The target was a bacterial cytochrome c.

Target sequence: MRTILVICALLAGCADAPDPPPFAAVADSRQLMLSVIEPAAEVYWDAVGTVMDLEGTYEIEPRTAEEWETVVNAAYVIAESGNLLLMEERAQGRPHWTAMSRSMIDMGRRAIEAAERRDPRAVFEVGGDVYLVCTGCHAVYATETLRPNYDIGPDTAREAAPPREPAAGPGPEHP

Starting minibinder sequence: MLFEGFRRQFQIKPDANDLEGLRVALGIYREMLAKLDAFGINDPELRRWLEEKIEFVEERIRVVEEERAR

In silico complex, binder last:
Amino acid sequence: MRTILVICALLAGCADAPDPPPFAAVADSRQLMLSVIEPAAEVYWDAVGTVMDLEGTYEIEPRTAEEWETVVNAAYVIAESGNLLLMEERAQGRPHWTAMSRSMIDMGRRAIEAAERRDPRAVFEVGGDVYLVCTGCHAVYATETLRPNYDIGPDTAREAAPPREPAAGPGPEHP
Amino acid sequence: MLFEGFRRQFQIKPDANDLEGLRVALGIYREMLAKLDAFGINDPELRRWLEEKIEFVEERIRVVEEERAR
């Protein structure tokens, strides 16, 4: 009775572990939102719009190839920011965080496609879907960002101009 | 505010009188509200905002229709 002891080539399994990826998380998640993701989303949302007043309906849309390129570039930032959120330092192995970050990539691809077609209605509609992805993530990880004082009803000023410099939100908890 | 540019995309002034445009806006707000449910998003403040925009646009449509019937 001869038992051939096959010593598995554990030596093949002793190859040096690969070095970790050379990723360095510069911003925490909050700073990433403020400096990268929100500015790109604001560019995308500001590119298109509809104003309705007594004189009729006025459409806001990019008018030049250069303006459309700005929208396309913002959409790429939105899409790639999902990968930035997936970095382990931010995601921390959380399955819901990972799922929402992938949804942002998928929505960013749709945002790119709409902007590359130069279709203002598609950009408007995809912009709404991007916002819903944002709120879905924030409902779990940043609920304080979902409780601002929203503008409600007809209190929007008669403004046809582009948005002014952002102000702090209507802030107070309660008068 | 989380996303000011998003909320500015669709500005309906109190004196808006374009019925076709108002009906399009109503459809957009209703579709967004339905998407909150379809995506399982629990955002009560966004839901309230959408519901109040829908009520505002519905009232605006009624006012304009009444003015045109005179």

All structures and changes in binding described here were computed, and none was measured.

The first step was F56V, and with it the predicted association of binder and target deteriorated. F56, in the binder's third helix, had no consistent contact with the target, yet the variant could not be placed with confidence. The contacts did not explain this, though the large ring may have supported the binder's own fold in a way valine could not.

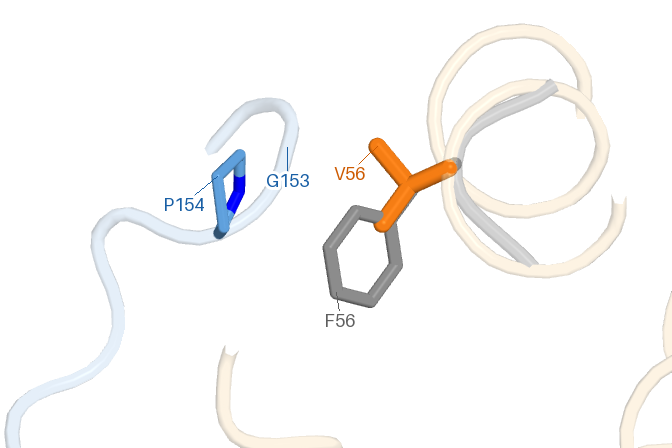
F56V laid onto the earlier design's pose, with the old side chain in gray, the new one in orange and target residues G153 and P154 in blue. The close-ups each come from a single predicted structure, whose polar contacts are dashed; some don't hold up in repeat predictions, and the text doesn't count them.

Step 2 set K35L against the incumbent, still the starting design, and the advantage in predicted binding went to the incumbent. In the binder's second helix, K35 had formed a salt bridge with target D129 and rested against target L132. The leucine variant had no reliable binding position. Leucine offered a nonpolar surface but no charge, so losing the partner for D129 was the likely cost.

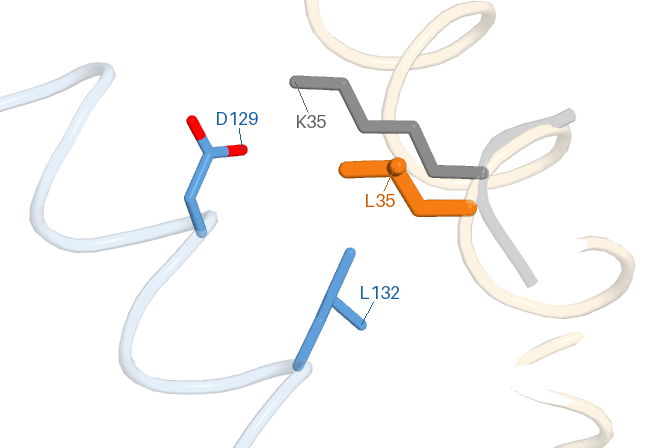
K35L beside target residues D129 and L132.

In step 3, the F10I variant was predicted to bind the target far better. On the binder's strand, phenylalanine had touched target T50, M52 and F124. Isoleucine kept only F124, while binder M32 gained a contact with target G128. The smaller, β-branched side chain may have suited the strand and let the second helix settle closer to the target. This variant became the incumbent.

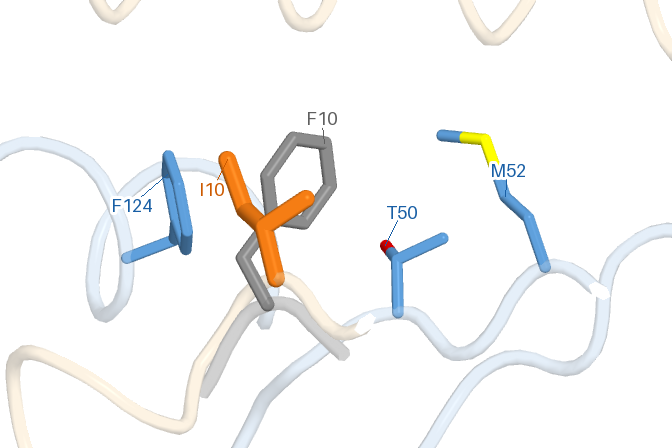
F10I with target residues T50, M52 and F124.

With E45V in step 4, the modelled association seemed to hold. In the binder's third helix, glutamate had lain against target L146 and P148, whereas valine met L146 and R147, and binder F39 lost its contact with target L132. The negative charge appeared to matter little here, but valine brought no clear gain and was not kept.

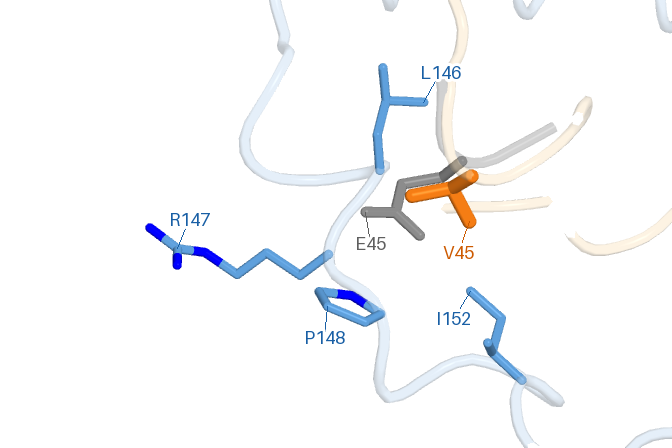
E45V with target residues L146, R147, P148 and I152.

Step 5 compared D15E with the incumbent, and predicted binding was roughly a tie. From a binder loop, D15 had touched target L54 and hydrogen-bonded to its backbone. The longer glutamate kept the contact without the hydrogen bond, suggesting that this bond contributed little. D15 stayed.

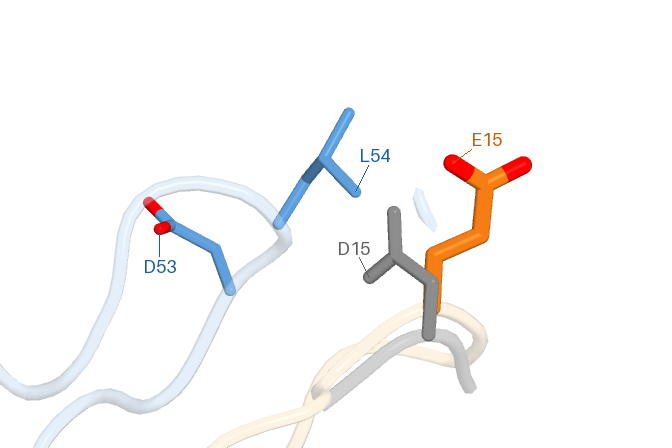
D15E beside target residues D53 and L54.

The R7E variant of step 6 bound the target worse in the prediction. In the incumbent's first helix, R7 had made a hydrogen bond to target Y131. Glutamate lay against target Y150 instead, and the binder shifted on the target. A shorter side chain of opposite charge probably could not replace arginine as a hydrogen-bond donor, and the change was dropped.

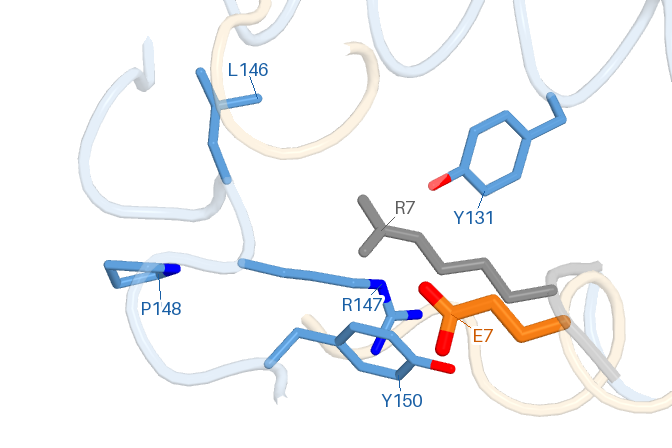
R7E among target residues Y131, L146, R147, P148 and Y150.

With Q9E in step 7, the computed association deteriorated sharply. At the end of the binder's first helix, Q9 had hydrogen-bonded to the backbone of target W45, nestled against target W45 and F124, and paired its own backbone with that of target T50. No dependable complex emerged for the variant. Glutamate had nearly the same shape, so the likely problems were the loss of the amide donor and a charge placed between aromatic rings. Q9 was retained.

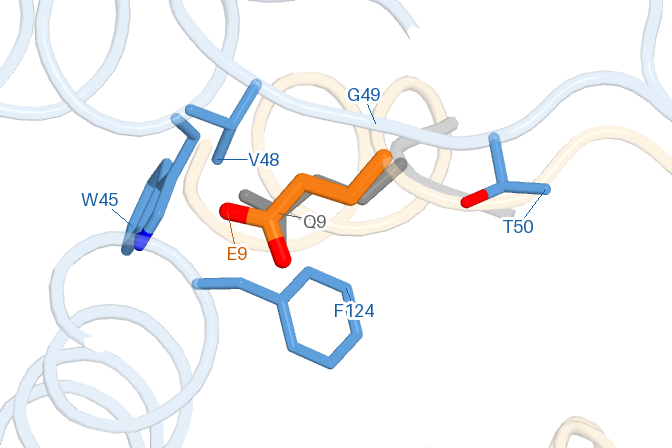
Q9E overlaid on the earlier design's pose, with target residues W45, V48, G49, T50 and F124.

Step 8 matched I12K against the incumbent, which kept a large advantage in predicted binding. I12, on the binder's strand, had only grazed target M52, but with lysine the binder's placement became uncertain. So light a contact did not account for the loss. Isoleucine may have steadied the strand, where the neighbouring binder residues Q11 and K13 paired with the target's backbone.

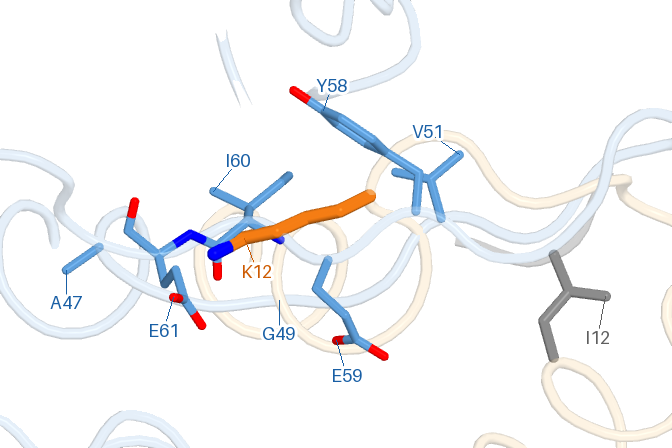
I12K laid onto the earlier design's pose, near target residues A47, G49, V51 and Y58 to E61.

In step 9, the A16G variant was expected to bind far worse. A16, in the loop after the binder's strand, had sat against target M52, and the glycine variant had no well-defined bound arrangement. Removing the methyl group probably both gave up that contact and loosened the loop. The incumbent stood.

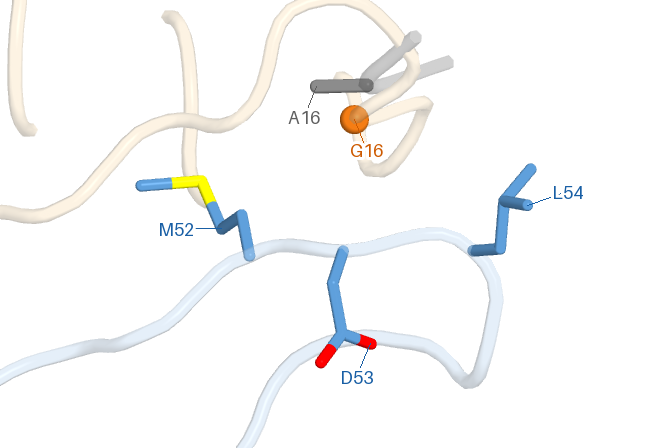
A16G with target residues M52, D53 and L54.

With G21Y in step 10, the predicted association weakened greatly. G21, in the binder's second helix, had been just within reach of target M52, and the tyrosine variant could not be positioned reliably. There may have been no room for an aromatic ring where the helix approached the target's strand. Glycine was kept.

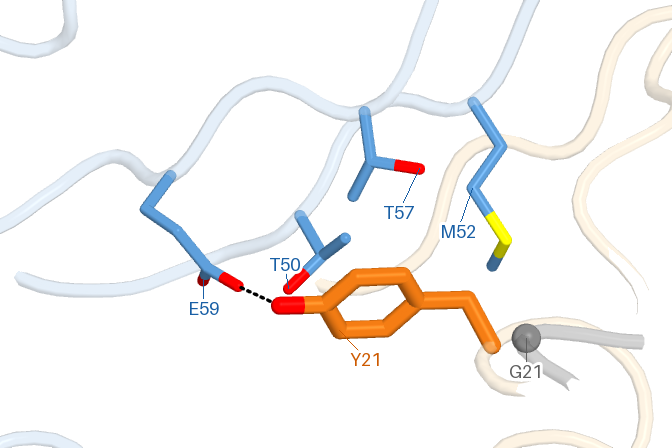
G21Y near target residues T50, M52, T57 and E59.

Step 11 weighed Q9W against the incumbent, and modelled binding favored the incumbent. Tryptophan preserved the backbone pairing with target T50 and the contact with target F124, and reached target G127 and G128, but lost both the hydrogen bond and the packing with target W45. Elsewhere, binder I12 and N17 gained hydrogen bonds to target D155 and L54, respectively, and binder E45 met target R147, while binder F6 and M32 came away from target G128. Together with Q9E, this suggested that the site tolerated a neutral ring better than a charge but preferred glutamine's amide, which again stayed.

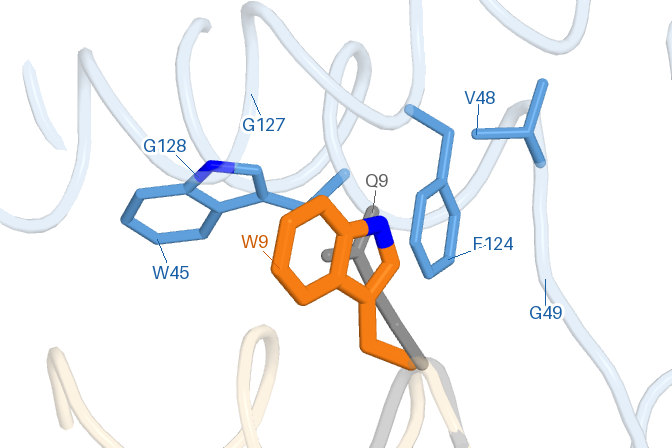
Q9W with target residues W45, V48, G49, F124, G127 and G128.

The step 12 variant, carrying both L22S and I41V, was predicted to bind far worse. L22, in the binder's second helix, had brushed target M52, while I41, in a binder loop, had covered target L132, T135 and G136. The variant yielded no trustworthy complex. Both changes removed nonpolar bulk, which could have weakened the interface or the binder's core, but their effects could not be separated. Neither was kept.

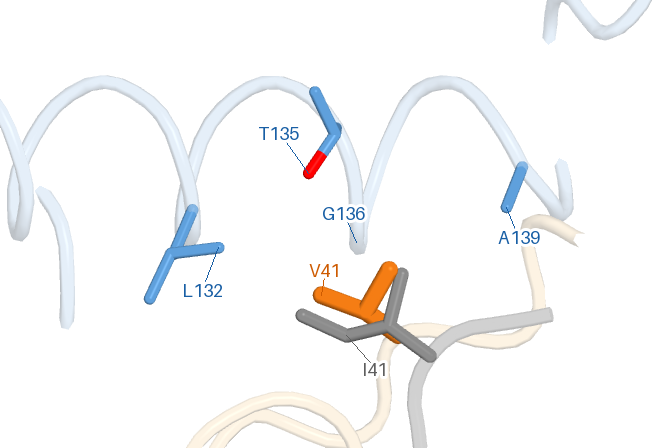
I41V beside target residues L132, T135, G136 and A139.

With N17T and V24E together in step 13, the predicted association improved. In the binder's loop, threonine skimmed target D53 and L54 just as asparagine had. In its second helix, V24 had made no lasting target contact, whereas glutamate formed a salt bridge with target R121. That charge pair was a plausible source of the gain, although neither change was tested alone. Both joined F10I in the new incumbent.

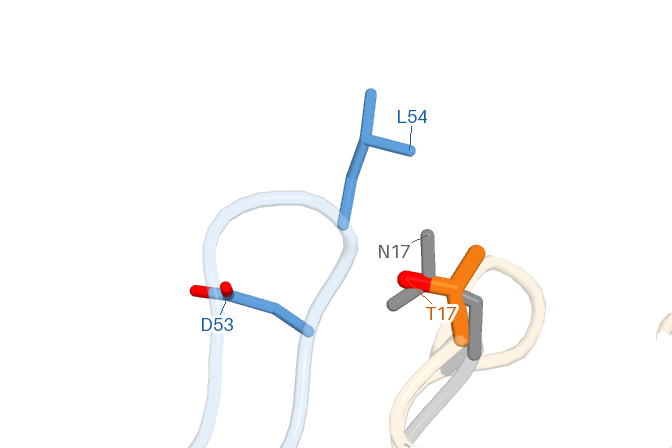
N17T beside target residues D53 and L54.

Step 14 set F3K plus K13L against this incumbent, and the advantage in computed binding stayed with the incumbent. Near the binder's N terminus, F3 had occupied a patch formed by target W45, Y131, C134 and H138. Lysine left that patch to lie against target E42, with a hydrogen bond from its backbone, and binder M1 lost touch with target P148. Just past the binder's strand, L13 kept the backbone bond to target M52 and the contact with target D53, but no longer packed against M52. Vacating the largely aromatic patch seemed the likelier cause, though either change could have contributed.

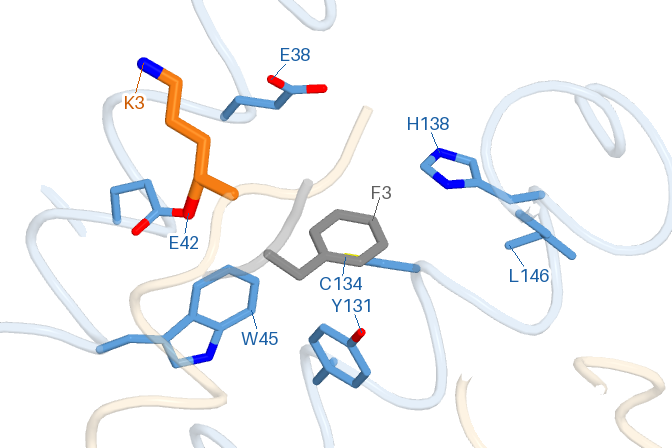
F3K among target residues E38, E42, W45, Y131, C134, H138 and L146.

In step 15, the I28A variant was predicted to bind the target better. Isoleucine and alanine both met target F124 from the binder's second helix, so the contacts alone did not explain the gain. The smaller side chain may have eased crowding around the ring while keeping a nonpolar contact. The change was carried forward.

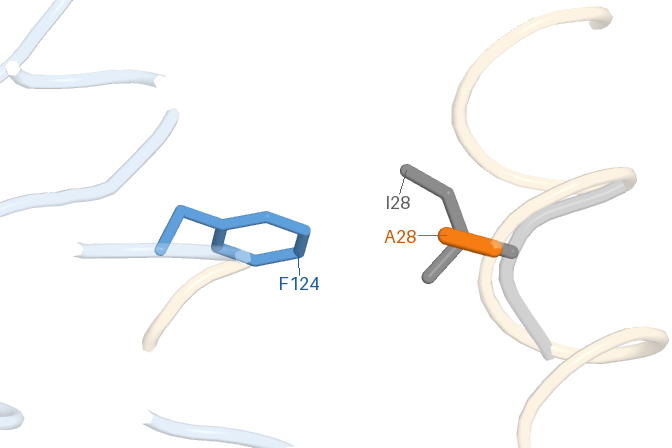
I28A beside target residue F124.

The best design overall carried F10I, N17T, V24E and I28A. Its predicted binding was far better than that of the start, and its interface was modelled with confidence.

Final sequence: MLFEGFRRQIQIKPDATDLEGLREALGAYREMLAKLDAFGINDPELRRWLEEKIEFVEERIRVVEEERAR

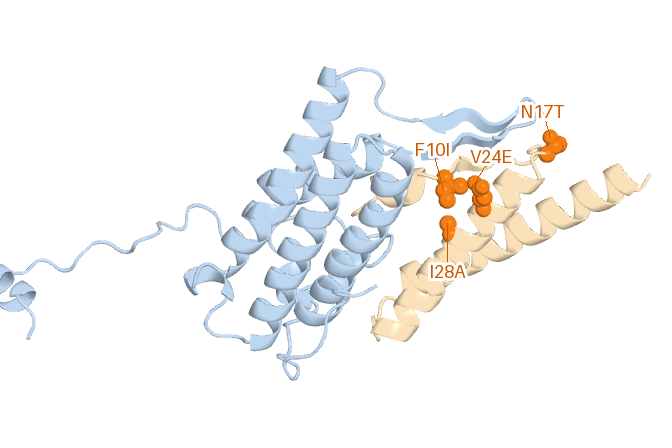
The whole final complex, with the target in pale blue, the binder in pale orange and the side chains that differ from the start as orange spheres.

Taken together, the predictions favored a binder that paired its backbone at positions 9, 11 and 13 with target T50 and M52, and fitted side chains of modest size around target F124. On the binder, that meant glutamine at 9, which also bonded to the backbone of target W45, isoleucine over phenylalanine at 10, and alanine over isoleucine at 28. They also favored arginine at 7 for target Y131 and lysine at 35 for target D129. An aromatic ring at 3 for the patch around target W45 and Y131, isoleucine at 41 against target L132, and an acid at 24 facing target R121 were supported less directly, through paired changes.

Binder positions 15 and 45 tolerated the replacements tried, without benefit. The changes to avoid, by these predictions, were charge reversal at 7, a charge or a bulky ring at 9, lysine in place of the nonpolar residue at 12, glycine at 16, a large side chain at 21 and loss of the positive charge at 35. Shrinking binder F56 was also disfavored, even though it had no regular contact with the target.